Biochemist: What surface does this nanobody cover on its target, a STAS domain-containing protein from an uncultured Jatrophihabitans species?

The target sequence is MDLDIIEDADVDDRAVLLISGSVDLDSRDKLLAAGRESLGRDDVDGLILDLAGVSFVDSTGIGAFVELSRDAEDRDATFSIRNPSPRVQRLVELVGLADAWTASTDS

The starting nanobody is QVQLVESGGGLVRTGGSLRLSCAASGSDFSDMVFKWYRQAPGLQREWIATIIDAGVETYASSVEGRFTGSRENEETVYLYLNNLEPEDTAVYYCEVIDLLEVTEYWGQGTQVTVSS

Structural biologist: Mostly helices: one stretch from S59 to R70 and another around R87 to V95, with nearby loop residues such as D58. Numbering is sequential along each chain, not an antibody scheme. Every structure and outcome here is computed rather than measured.

Biochemist: The first trial is V33->I in CDR1, where the valine rests against target V95.

Structural biologist: It ranks better and becomes the parent sequence, the basis for further substitutions and comparisons. Isoleucine reaches target S59 and I62, so its extra carbon probably fills spare room.

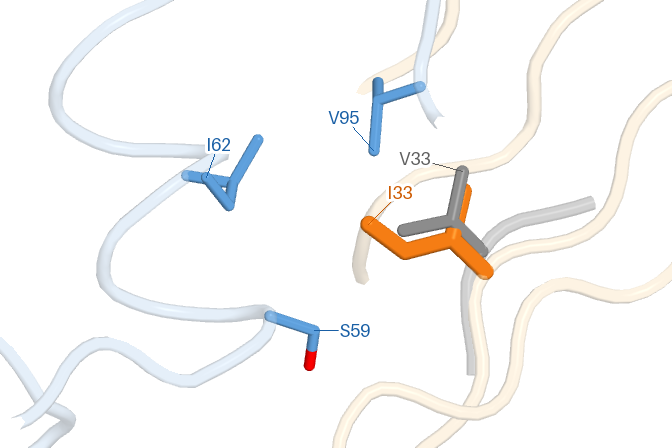
V33->I near target S59, I62 and V95, with the old side chain gray, the new one orange and target residues blue. The close-ups each come from a single predicted structure, whose polar contacts are dashed; the discussion ignores those that don't recur across predictions.

Biochemist: Next come T58->I in CDR2 and E104->A in CDR3. The threonine grazes target V66 and R70, and the glutamate lies against target L94.

Structural biologist: A predicted gain, so both stay. Binder I58 settles against target V66 and L97, while A104 hardly reaches L94. Nonpolar packing may suit that patch, but the substitutions cannot be credited separately.

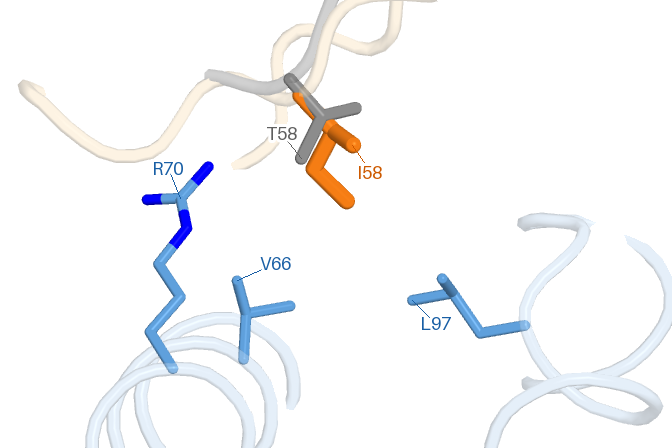
T58->I with target V66, R70 and L97.

Biochemist: What about E57->I? That CDR2 residue hydrogen-bonds to target R70 through its backbone.

Structural biologist: Predicted affinity is about the same, and the parent sequence stands. The bond survives, presumably because a main-chain interaction doesn't need the glutamate side chain.

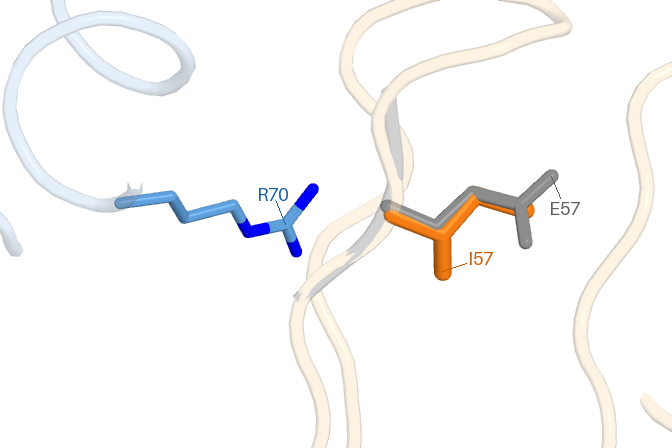
E57->I beside target R70.

Biochemist: And D31->R with E57->L? Besides that R70 bond at 57, CDR1's D31 nestles against target S59 and hydrogen-bonds to its side chain and backbone, close to the like-charged target D58.

Structural biologist: The pair ranks far worse. L57 keeps the backbone bond, but R31 only brushes S59. Since isoleucine was tolerated at 57, I suspect the lost S59 bonds, despite the removal of a charge repulsion.

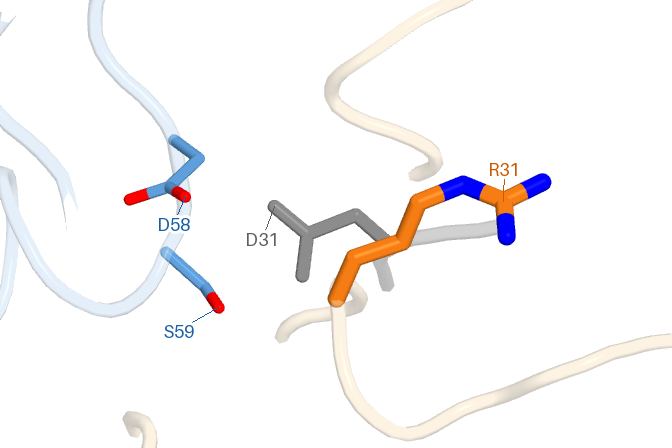
D31->R with target D58 and S59.

Biochemist: Now I58->S, plus V102->T and T103->S in CDR3. I58 contacts target V66 and L97, V102 sits against target R87, R90 and L91, and T103 skims target L94.

Structural biologist: That is a large predicted loss. Binder S58 gives up its packing and just grazes R70, and S103 still skims L94. T102 keeps R87 and L91 and bonds to R90 through its backbone, while binder L100 loses a backbone bond to R87. Reduced hydrophobic contact is a plausible cause.

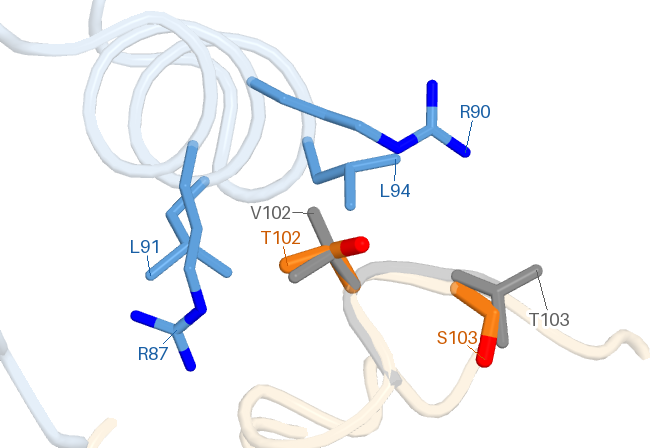
V102->T and T103->S with target R87, R90, L91 and L94.

Biochemist: How about V56->I, E57->D and I97->L? V56 in CDR2 touches target G63 and V66, E57 has its R70 bond, and I97 in CDR3 meets target L94 and V95.

Structural biologist: Together they are expected to hurt. Their contacts persist and I56 adds target E67, but binder I52 loses target I62. The altered shapes may disturb neighboring packing, though no single culprit emerges.

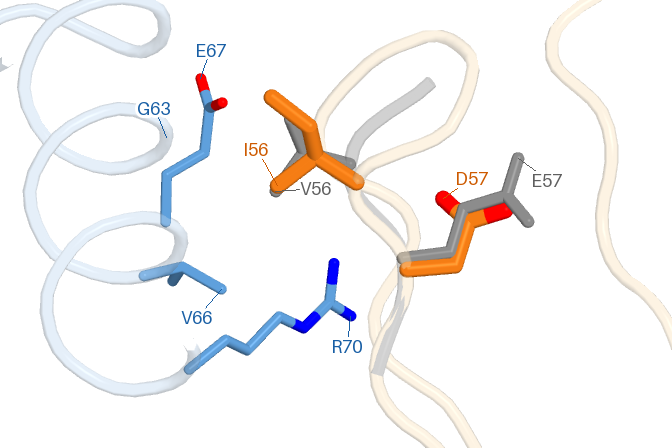
V56->I and E57->D with target G63, V66, E67 and R70.

Biochemist: Then D31->E with I58->T, changing the residue bonded to target S59 and the one against target V66 and L97?

Structural biologist: Predicted affinity is much lower. E31 keeps the bond to the S59 backbone but loses the side-chain bond and packing, and remains near target D58. Binder T58 makes only glancing contact. Glutamate may be too long, and threonine too small and polar; either could contribute.

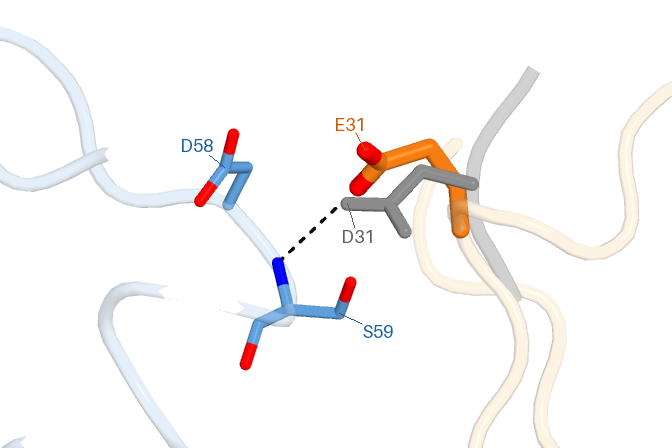
D31->E with target D58 and S59.

Biochemist: What does F29->Y do? This CDR1 phenylalanine has no persistent contact with the target.

Structural biologist: It is expected to help, and joins the parent sequence. Tyrosine makes no lasting contact either, so the interface contacts don't explain the result.

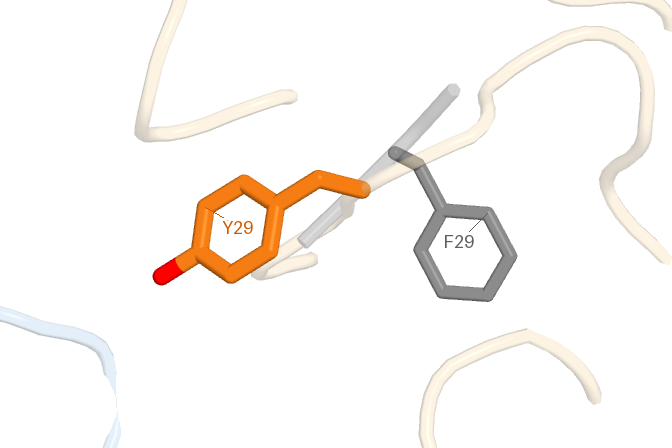
F29->Y, with no target residue close enough to draw.

Biochemist: And V56->F, at the valine touching target G63 and V66?

Structural biologist: This one ranks worse. Phenylalanine trades those contacts for target E67, and binder I58 loses target L97. The ring is probably too bulky to sit so close to the helix.

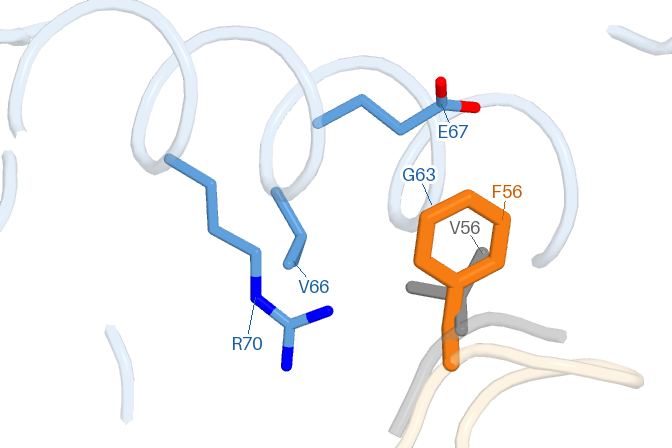
V56->F with target G63, V66, E67 and R70.

Biochemist: Next is T103->R, where the threonine only skims target L94.

Structural biologist: There is no appreciable predicted change, so it isn't adopted here. Arginine also skims L94, suggesting a peripheral position with room to spare.

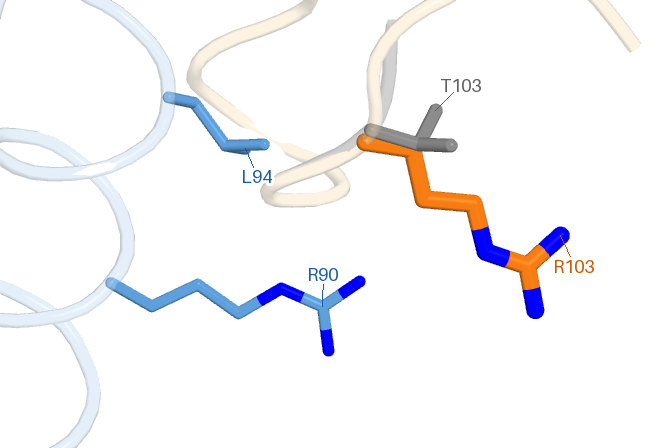
T103->R near target R90 and L94.

Biochemist: What of K35->E in CDR1 with T50->V in CDR2? The lysine hydrogen-bonds to the backbone of target L94 and V95 and leans on V95, which the threonine scarcely reaches.

Structural biologist: They give a predicted loss. E35 still leans on V95 but loses the bonds, and V50 remains marginal. Lysine can donate hydrogen bonds to backbone carbonyls and charged glutamate cannot, a likely explanation, although V50 isn't tested alone.

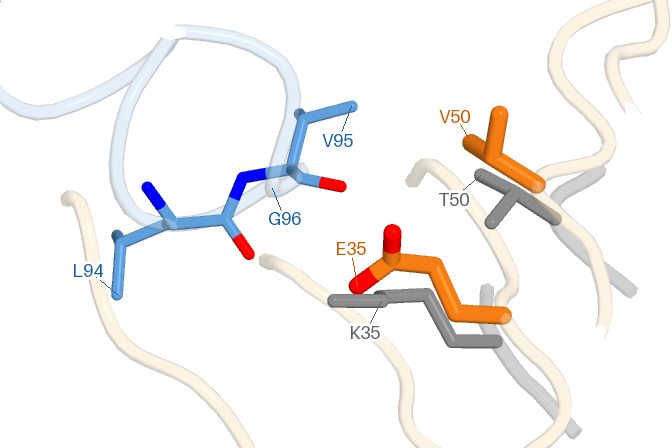
K35->E and T50->V with target L94, V95 and G96.

Biochemist: Now I33->L. In the parent sequence, this isoleucine contacts target S59, I62 and V95.

Structural biologist: It ranks far worse. Leucine retains only V95, much like the original valine. Leucine and isoleucine are the same size, so the fit seems to need both that length and a branch near the backbone.

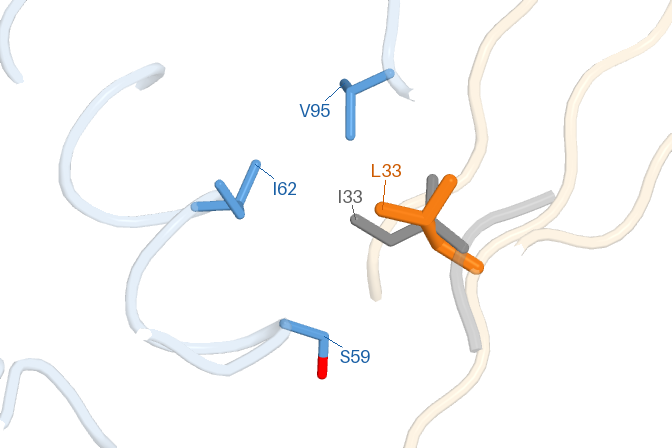
I33->L with target S59, I62 and V95.

Biochemist: How do D31->M, I58->T and V102->I fare? The old residues engage target S59, target V66 and L97, and target R87, R90 and L91, respectively.

Structural biologist: Predicted affinity drops sharply. M31 shifts to target F56 and D58, leaving binder S30 to bond to S59 through its backbone. Binder T58 merely grazes R70, while I102 keeps the valine's partners. That points toward positions 31 and 58, without separating them.

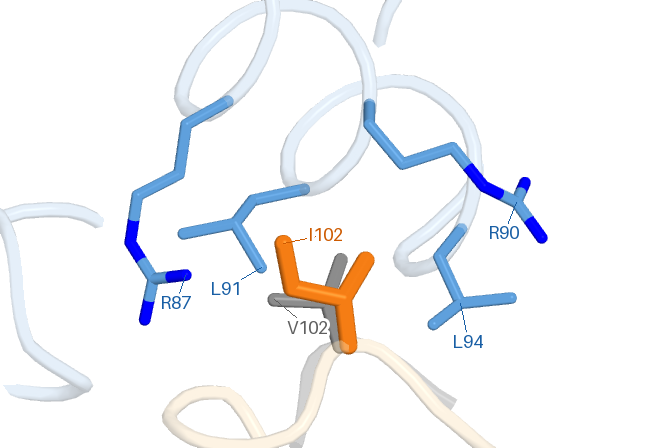
V102->I with target R87, R90, L91 and L94.

Biochemist: And I52->V with D53->M in CDR2? I52 rests on target I62 and V66, and D53 lightly touches target S59 and T60.

Structural biologist: They rank about level with the parent sequence, which is retained. V52 keeps I62 but loses V66, and M53 lies against T60. The changes might offset each other, or both might be minor.

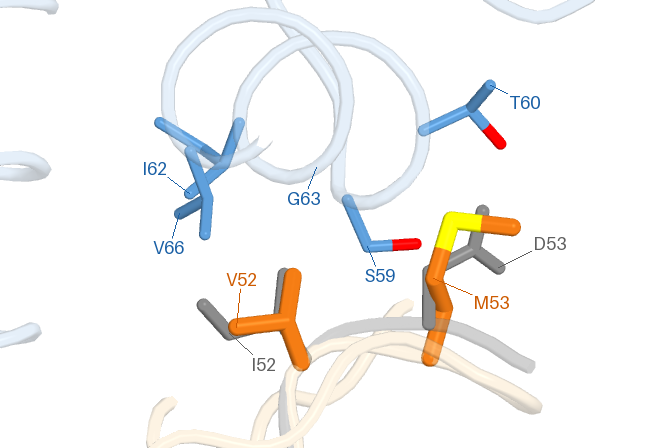
I52->V and D53->M with target S59, T60, I62, G63 and V66.

Biochemist: Then M32->Y in CDR1, with D53->T and T103->R. The old residues make only light contact: M32 with target S59, D53 with target S59 and T60, and T103 with target L94.

Structural biologist: Predicted affinity is higher, and all three enter the parent sequence. T53 now sits snugly against S59, while Y32 and R103 stay marginal. T103->R alone was neutral, so the gain probably involves one or both of the others, perhaps through that closer fit.

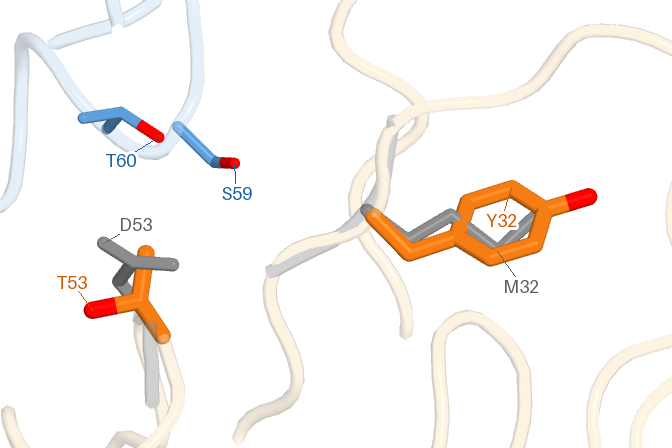
D53->T and M32->Y with target S59 and T60.

Biochemist: What happens with D31->H alone, replacing the aspartate that hydrogen-bonds to target S59?

Structural biologist: It is expected to hurt badly. Histidine holds no stable target contact, and binder I97 loses target V95. Binder S30 bonds to S59 through its backbone, apparently without compensating. This isolates position 31 and suggests that aspartate's short reach and hydrogen bonds outweigh the repulsion from target D58.

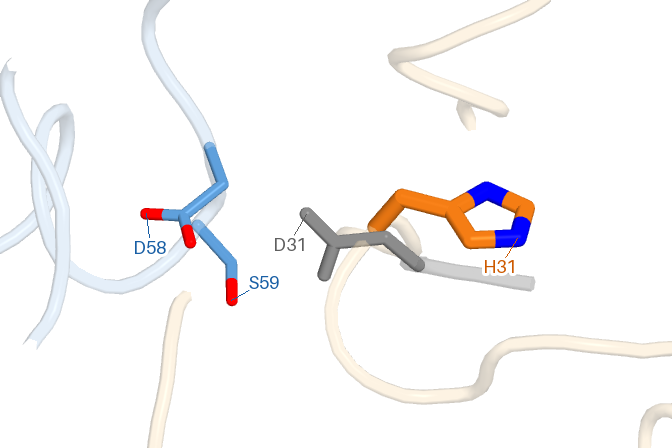
D31->H with target D58 and S59.

Biochemist: And I97->W, at the binder isoleucine against target L94 and V95?

Structural biologist: A large predicted loss. Tryptophan keeps only L94. Elsewhere, binder I33 loses target I62, K35 loses its bond to target V95, and T53 leaves target S59. The large ring probably pries the surfaces apart.

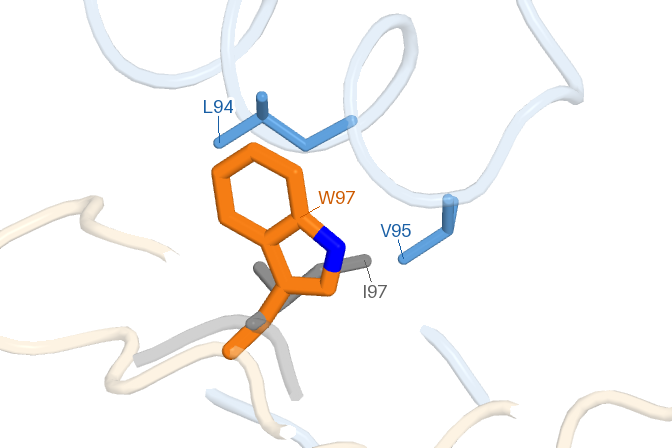
I97->W with target L94 and V95.

Biochemist: What about I97->V, against the same target L94 and V95?

Structural biologist: Predicted affinity is essentially unchanged, and isoleucine stays. Valine preserves both contacts, so a compact branched side chain seems sufficient.

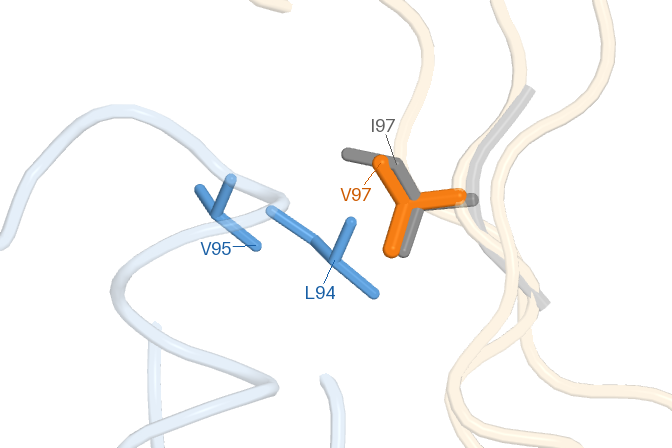
I97->V with target L94 and V95.

Biochemist: Now L99->H in CDR3. The leucine lies against target D58, S59 and L91, and its backbone bonds to target R87.

Structural biologist: It ranks far worse. Histidine keeps D58, L91 and the R87 bond but swaps S59 for target F56, and binder T53 also loses S59. A flat, polar ring probably fills this space less well than leucine.

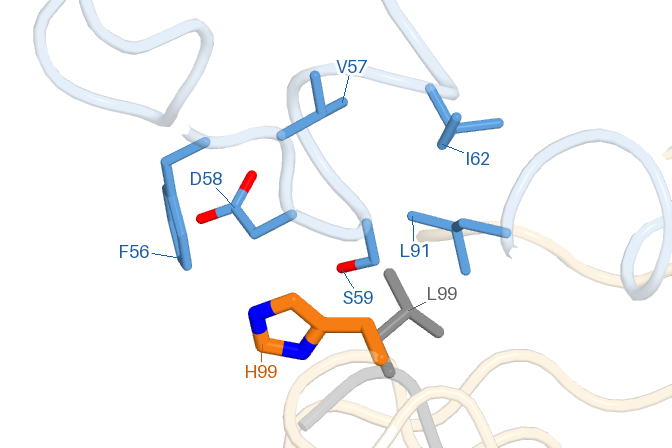
L99->H with target F56, V57, D58, S59, I62 and L91.

Biochemist: Which design comes out best overall?

Structural biologist: The parent sequence carrying F29->Y, M32->Y, V33->I, D53->T, T58->I, T103->R and E104->A. It ranks far better than the start and has a confidently predicted interface, though whether it really binds is unknown.

Its sequence is QVQLVESGGGLVRTGGSLRLSCAASGSDYSDYIFKWYRQAPGLQREWIATIITAGVEIYASSVEGRFTGSRENEETVYLYLNNLEPEDTAVYYCEVIDLLEVRAYWGQGTQVTVSS

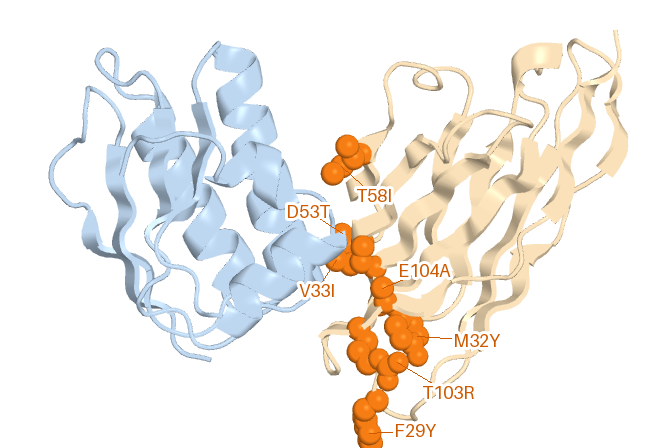
The final complex, with the target pale blue, the binder pale orange and side chains that differ from the start as orange spheres.

Biochemist: So what does this target want from a binder?

Structural biologist: The predictions favor close-fitting aliphatic side chains, supported by precise hydrogen bonds. Around target S59 and I62, they favor aspartate at binder position 31, isoleucine at 33 and leucine at 99. Target L94 and V95 suit isoleucine or valine at binder 97 and, apparently, a donor such as lysine at 35. Target V66 suits valine at binder 56 and probably isoleucine at 58, while binder I52 and V102 supply further packing. Binder position 57 bonds through its backbone and, like 103, tolerates some variety.

The predictions disfavor bulky rings at binder 56 and 97, leucine at 33, histidine at 99 and, less certainly, small polar residues at 58. Every trial replacing binder D31 brings a large predicted loss, so its nearness to target D58 is a poor reason to change it.